# Design review: an antibody Fv against a DUF4250 protein

The target is a DUF4250 domain-containing protein from the Terrabacteria group: MMEQDPMRLNPVMLLSIVNMKLRDEFKHLNEYCEDANLSPEEIKEKLKTTGYEYNEEKNQFIRKL

The starting Fv: VH: EVQLVESGAEVKKPGSSVKVSCKASGGSFDSSSISWVRQAPGQGLEWMGRILTYRGITRYAQKFQGRVTITADESTSTAYMELSSLRSEDTAVYYCARQLYSSKEFGLLYWGQGTTVTVSS VL: QSALTQPASVSGSLGQSVTISCTGTSSDVGYLKFVSWYQQHPGKAPNLMIYDTTRASGVSNRFSGSKSGNTASLTISGLQAEDEADYYCSSAIGNGLRVFGGGTKLTVL

Backbone model:
Amino acid sequence: MMEQDPMRLNPVMLLSIVNMKLRDEFKHLNEYCEDANLSPEEIKEKLKTTGYEYNEEKNQFIRKL
Amino acid sequence: EVQLVESGAEVKKPGSSVKVSCKASGGSFDSSSISWVRQAPGQGLEWMGRILTYRGITRYAQKFQGRVTITADESTSTAYMELSSLRSEDTAVYYCARQLYSSKEFGLLYWGQGTTVTVSS
Amino acid sequence: QSALTQPASVSGSLGQSVTISCTGTSSDVGYLKFVSWYQQHPGKAPNLMIYDTTRASGVSNRFSGSKSGNTASLTISGLQAEDEADYYCSSAIGNGLRVFGGGTKLTVL
């Protein structure tokens, strides 16, 4: 029972899932990424296409103006 | 400075349980992952499971699922690993190891000194 | 369960370089994203040397890590007697799980 690779999701779905995980389970993006076997740089780059950037103080991807 | 100090060596009978403690000092306890890694005599490192101290979320290697329980107590900054239904092949040194996710360092940066658990009849 | 494959042993002469490989050998590992390297001397706890391709604090620049595809490598240059130890790679494999490679004994001749 392999879990589907989150990087195969469209960016909007990925954003929603990552922010949910950061809210509920992980205290930092790096923790989630290591746990999920993902690159933080690849996640940041993919979510940048949605206009969102990682905010360390809030531990969330938030929209930049 | 971050340090991990484990409880003392244990000698156990087959069928019993062991609970090893790992007291952490330094850094925020709730911003880390604490893993348990064992090493049988003359063998390699074997990852058993970990706890995310922020919300107490655990994961266990399939080999140990159902026999291992990892817990943490934030008030004492201490993690515990309990292994039940002990067998002779559970004889090993048990390490706790800590990663601080709020830094840019990944991997298991801080290690306890190891707890020797001997299972014999 | 899936494993990381390392050579069982490597050797090199004082002052030379050696490279230890770590290869993911099953679909569960996938591409290696976070490979870390640990040095262990007899009777001691493991010590983190490299996380991904970055040296841990205080680790000599004689140690370097690299990765390509499904293989990570640890290179030790200017071999010294104290480099004789066991070396382990480790990787997350998703779903909160981690594995260690089988370990490599480095002998300094």

The site runs from target D24 to E42, across helices and loops. It is rich in acids, including E25, E31, E34 and D35, with F26 and K27 near one end and N37 toward the other.

Binder residues are labelled heavy or light and numbered sequentially along each chain; unlabelled residues are the target's. Initially, CDR-H2 covers D24 to K27, CDR-H3 meets N30 and E31, and the light chain gathers around N37. Salt bridges join heavy D30 to K27, heavy R50 to D35, light R98 to E34 and light K33 to E42.

All structures and binding effects here are computed, not measured. Each mutant is built on and compared with the baseline, the best design so far.

## Light A92R

Light A92R, in CDR-L3, scores level with the baseline and is not kept. Alanine rests against N37, whereas arginine lies along E34 and hydrogen-bonds to the backbone of C33 and L38. Light V29 and light K33 lose their N37 contacts, which may cancel the gain.

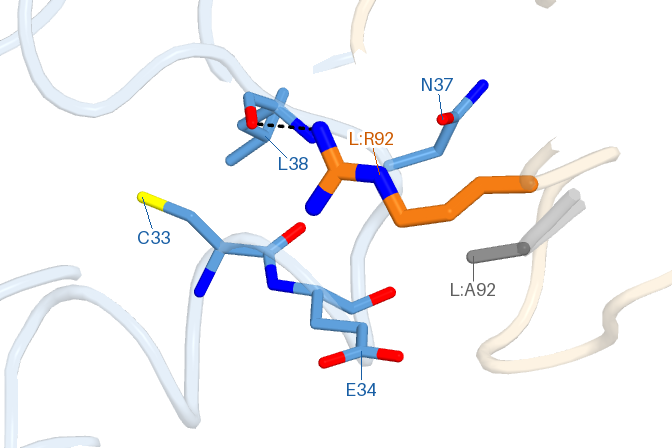
Light A92R, old side chain gray and new orange, with target C33, E34, N37 and L38 in blue. Here and below, any dashes link polar atoms that lie close in one sampled model; the description keeps to bonds found in a majority of the models.

## Heavy Y101S

With heavy Y101S, the score is about unchanged and the baseline stays. Serine still touches E31 from CDR-H3, though light V29 loses its bond to N37. The tyrosine ring seems to add little in this pose.

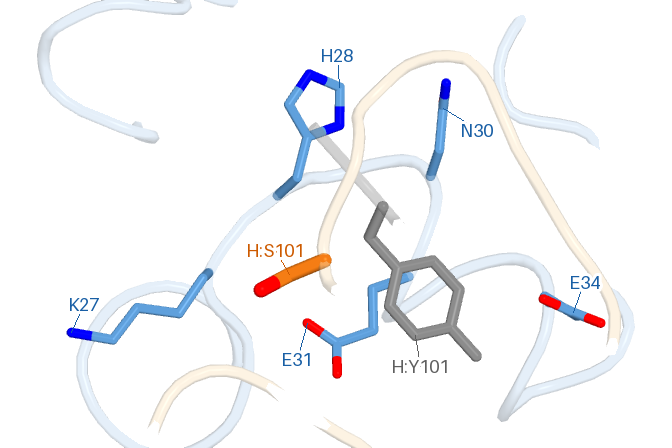
Heavy Y101S with target H28, N30, E31 and E34.

## Heavy Y54W, heavy L100V and light A92R

These edits together tie with the baseline and are dropped. Tryptophan keeps tyrosine's K27 contact and adds F26, while heavy position 100 has no stable contact either way. Light R92 repeats its backbone bonds, but light K33 lets go of N37 and E42, suggesting another even trade.

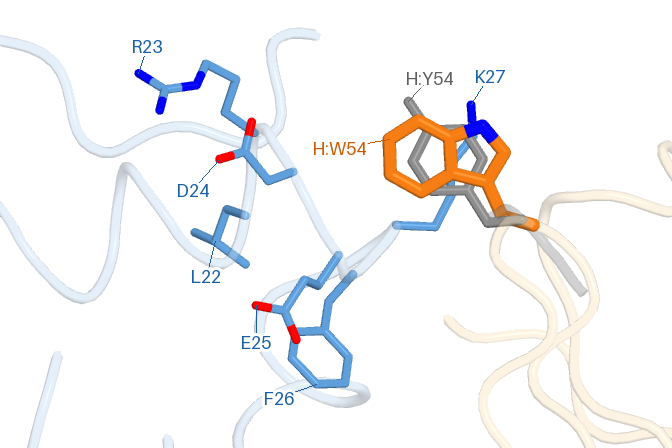
Heavy Y54W with target residues L22 to K27.

## Heavy Y101F, heavy F106S and light Y31Q

This mutant scores neither above nor below the baseline, which stands. Heavy F101 extends the packing from E31 to H28 and N30, while heavy position 106 loses N30. Light position 31 only grazes N37, before and after. A gain and a loss may be offsetting each other.

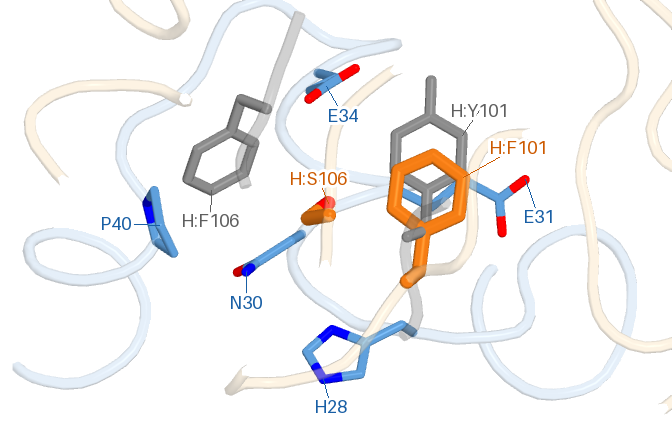
Heavy Y101F and F106S with target H28, N30, E31 and E34.

## Heavy R50Y

Heavy R50Y makes no clear difference and is left behind. The salt bridge to D35 becomes a hydrogen bond, and heavy R59 pairs with that acid instead, plausibly covering for the lost charge.

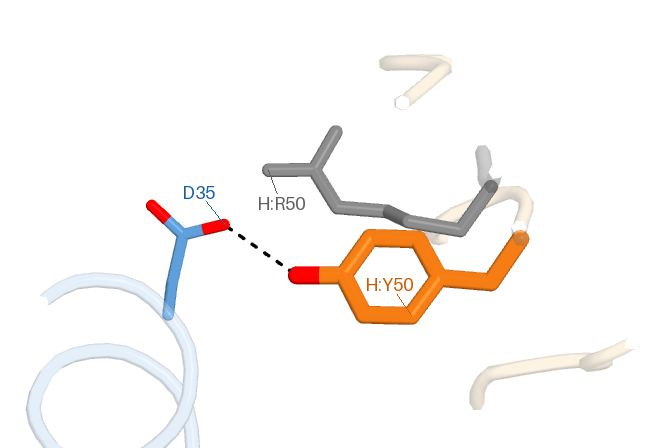
Heavy R50Y with target D35.

## Heavy Y54S, F106P and L109I

The trio roughly matches the baseline and is not adopted. Serine still meets K27, proline retains only a trace of the N30 contact, and heavy position 109 remains out of steady contact. The pose shifts, breaking the salt bridges of heavy D30 and light R98. The contacts do not explain why this costs so little.

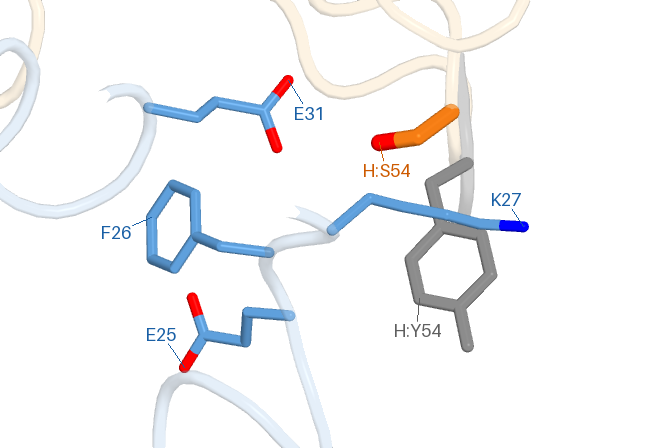
Heavy Y54S with target E25, F26, K27 and E31.

## Heavy S31E

Heavy S31E scores on a par with the baseline, so serine stays. The longer CDR-H1 side chain turns a glancing touch on K27 into packing, but forms no salt bridge despite the opposite charges. Light V29 loses its bond to N37.

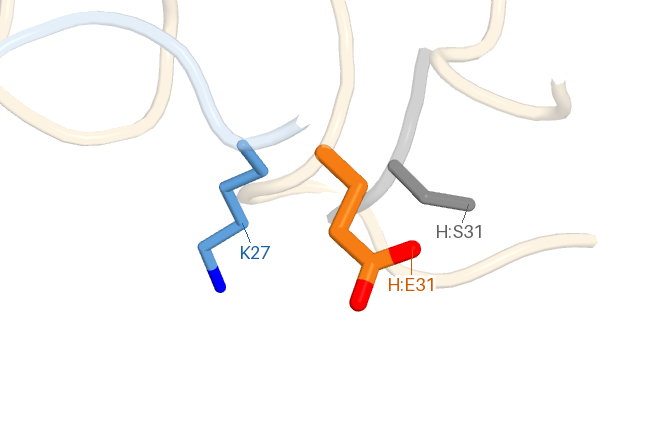
Heavy S31E with target K27.

## Heavy Y101F

On its own, heavy Y101F scores above the baseline and is carried forward. Where tyrosine leans on E31, phenylalanine sits against H28, N30, E31 and E34, and its backbone hydrogen-bonds to H28 and N30. The pose shifts, moving heavy L52 from F26 to D35.

Removing the hydroxyl while keeping the ring may let the loop settle closer, a fit serine cannot supply. The earlier mutant containing this edit shows no gain, so its companion edits apparently mask the benefit.

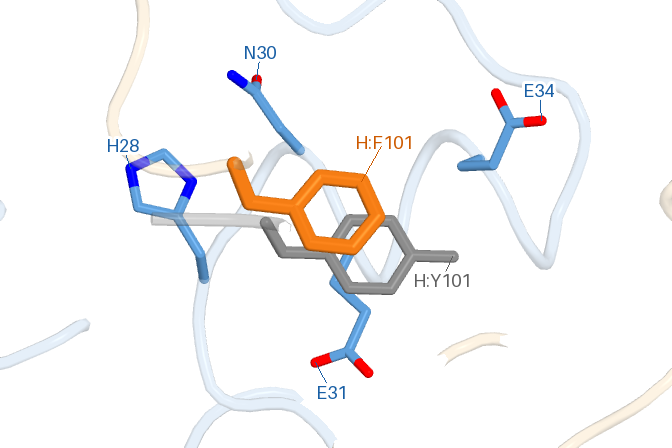
Heavy Y101F with target H28, N30, E31 and E34.

## Heavy S31T, heavy R59S and light R98S

This combination scores far below the baseline and is discarded. Threonine makes firmer contact with K27, but heavy position 59 loses its D35 salt bridge and light position 98 its faint touch on E34. Backbone bonds from light G94 and light G96 to N37 also go. Removing arginines from an acidic site is the likely cause, though neither removal is tested alone.

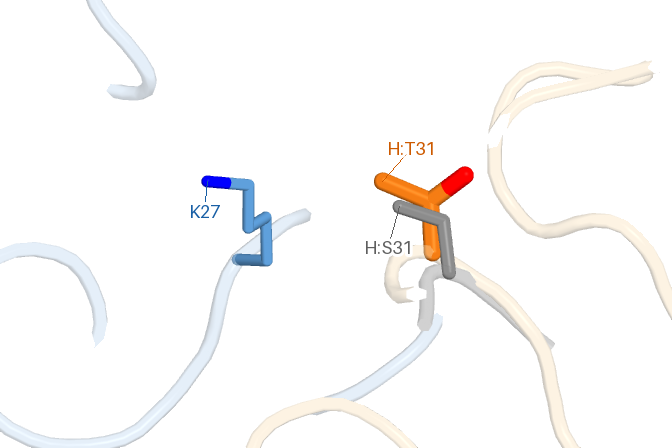
Heavy S31T with target K27.

## Heavy D30G, R55H and F101N

Here the score falls far below the baseline, and no edit is kept. Glycine gives up the K27 salt bridge, while histidine stays on E25 and adds D24. Asparagine touches K27 and hydrogen-bonds to E31, but loses phenylalanine's hold on H28, N30 and E34 as the pose moves. The missing ring and salt bridge could both contribute.

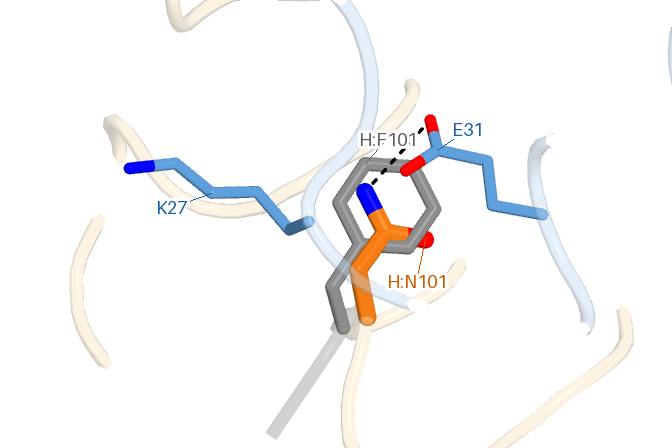
Heavy F101N with target K27 and E31, the old binder laid onto the new pose.

## Heavy Y54F

Heavy Y54F scores below the baseline, so tyrosine remains. The ring keeps E25 and K27 but loses F26, and the shifted pose brings heavy R59 near the like-charged K21. The hydroxyl may help seat CDR-H2 in the arrangement adopted with heavy F101; earlier mutants lacking that residue tolerate tryptophan or serine here.

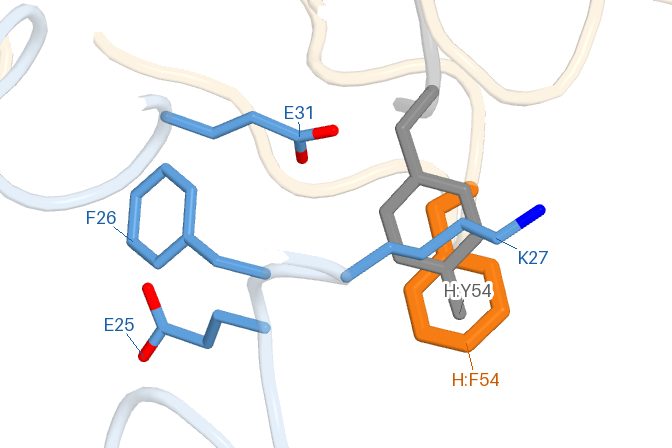
Heavy Y54F with target E25, F26, K27 and E31.

## Heavy S31Y

The heavy S31Y mutant comes out even with the baseline and is set aside. Tyrosine lies against K27 and H28, where serine hardly reaches K27. There is room for a ring, but the added contact brings no predicted benefit.

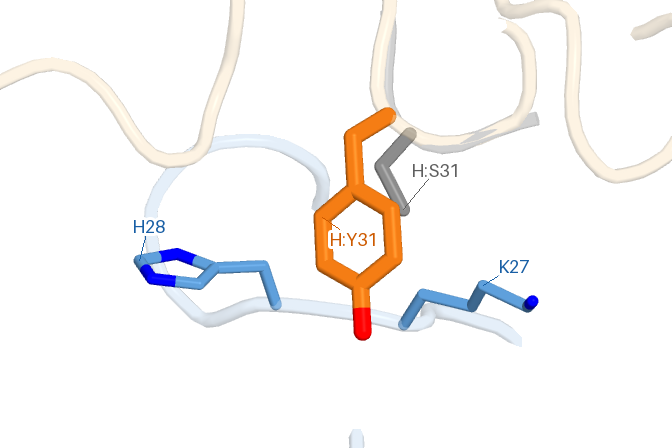
Heavy S31Y with target K27 and H28.

## Heavy R55Y, I57T and S102G

Together these score below the baseline and are dropped. Tyrosine spreads over D24, E25 and F26, where arginine meets only E25. Threonine loses isoleucine's F26 contact, and heavy position 102 still just brushes H28. The pose shifts and heavy Y54 also leaves F26. Lost positive charge or rearranged packing around F26 may be responsible.

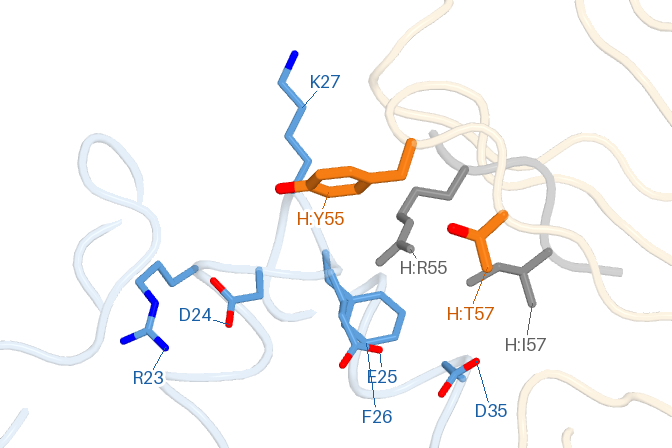
Heavy R55Y and I57T with target D24, E25, F26 and D35.

## Heavy S31T, heavy Q99R and light Y51W

This mutant scores above the baseline and replaces it. Glutamine only skims N30 and E34, whereas heavy R99 forms a salt bridge with E34. Threonine closes on K27, and light position 51, in the framework, has no stable target contact with either ring. Light F34 gains N37 and L38, while heavy F106 loses its packing.

The new charge pair is an appealing explanation, but no mutant isolates it, so the credit belongs to the set.

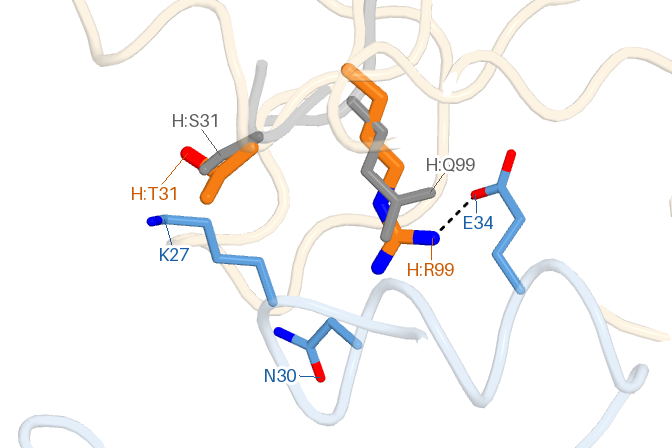
Heavy Q99R and S31T with target K27, N30 and E34.

## Heavy R50N, heavy R99G and light A92D

These edits land far below the baseline and are rejected. No reliable pose emerges, so the new contacts are unknown. The mutant removes arginines paired with D35 and E34 and adds an acid near N37, which probably spoils the charge match with the site.

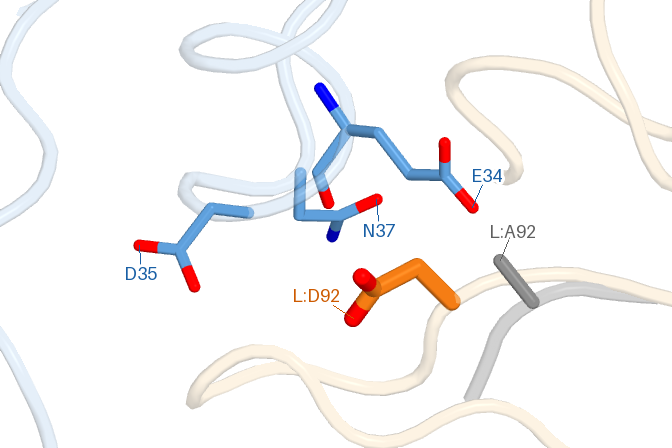
Light A92D with target E34, D35 and N37.

## Heavy Y54W

Alone, heavy Y54W scores below the baseline and is not retained. Like phenylalanine, tryptophan holds E25 and K27 but loses F26. The pose changes, pulling heavy L52 off E31 and D35. This again suggests that designs carrying heavy F101 fit tyrosine better than other rings here.

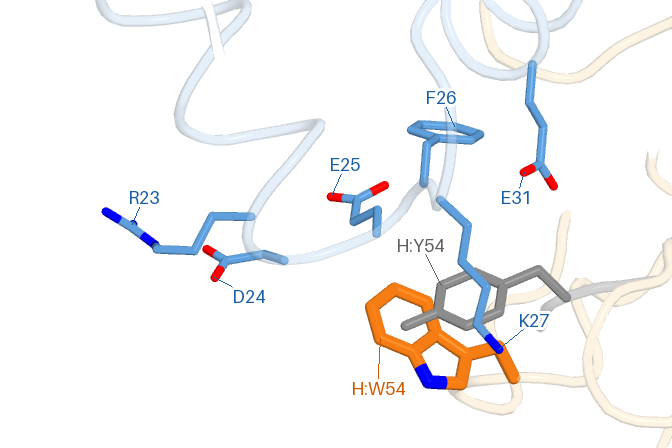
Heavy Y54W with target E25, F26, K27 and E31.

## Heavy S33D, heavy K104R and light G94P

The mutant scores far below the baseline, which holds. Heavy position 33 loses a marginal contact with E34, heavy position 104 loses similar ones with N30 and E41, and light position 94 still grazes N37. Elsewhere, heavy F101 leaves E34 and heavy S103 loses its backbone bond to N30. Repulsion between aspartate and E34, or a loop constrained by proline, could be at fault.

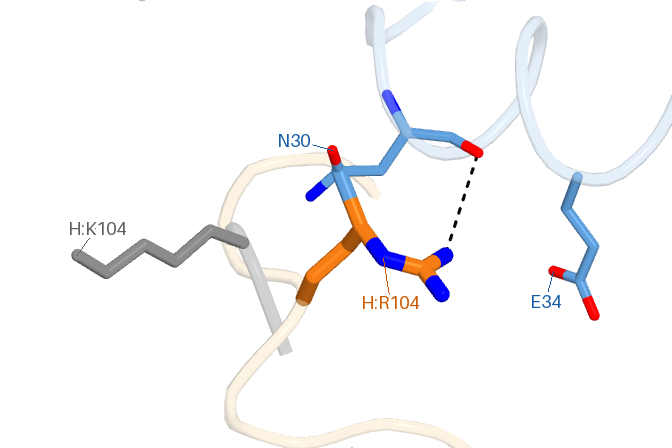
Heavy K104R with target N30 and E34, the old binder laid onto the new pose.

## Heavy S31T, Q99R and Y101F with light Y51W

The best design carries these four edits and scores far above the start, with moderate confidence in its predicted interface.

Its sequence: VH: EVQLVESGAEVKKPGSSVKVSCKASGGSFDTSSISWVRQAPGQGLEWMGRILTYRGITRYAQKFQGRVTITADESTSTAYMELSSLRSEDTAVYYCARRLFSSKEFGLLYWGQGTTVTVSS VL: QSALTQPASVSGSLGQSVTISCTGTSSDVGYLKFVSWYQQHPGKAPNLMIWDTTRASGVSNRFSGSKSGNTASLTISGLQAEDEADYYCSSAIGNGLRVFGGGTKLTVL

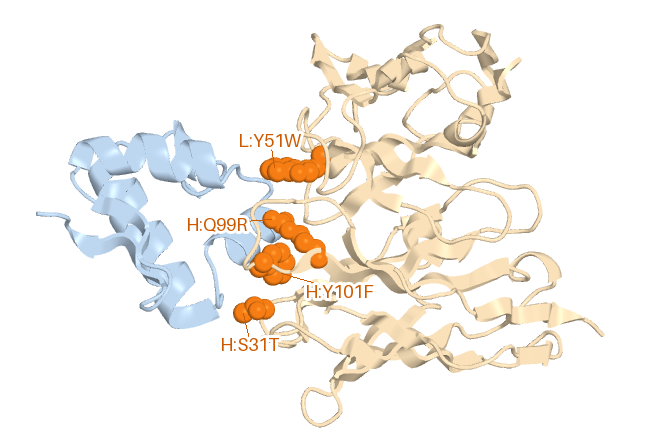
The final complex, target pale blue and binder pale orange, with side chains that differ from the start as orange spheres.

## What this target wants

The predictions favor positive charge facing the acidic helix: heavy R99 at E34, and heavy R50 and heavy R59 at D35. Heavy D30 supplies the opposite charge for K27.

They also favor particular rings: phenylalanine at heavy 101, against H28, N30, E31 and E34, and with it tyrosine at heavy 54, across E25 to K27. Nonpolar heavy L52 and heavy I57 cover F26, while light K33 and light F34 hold the N37 loop. Heavy position 31 accepts varied side chains.

The modelled results argue against replacing either favored ring. They also caution, though only through combined edits, against removing several arginines or adding acids near E34 and D35. Extra contact alone, as with light R92 or heavy Y31, does not improve predicted binding.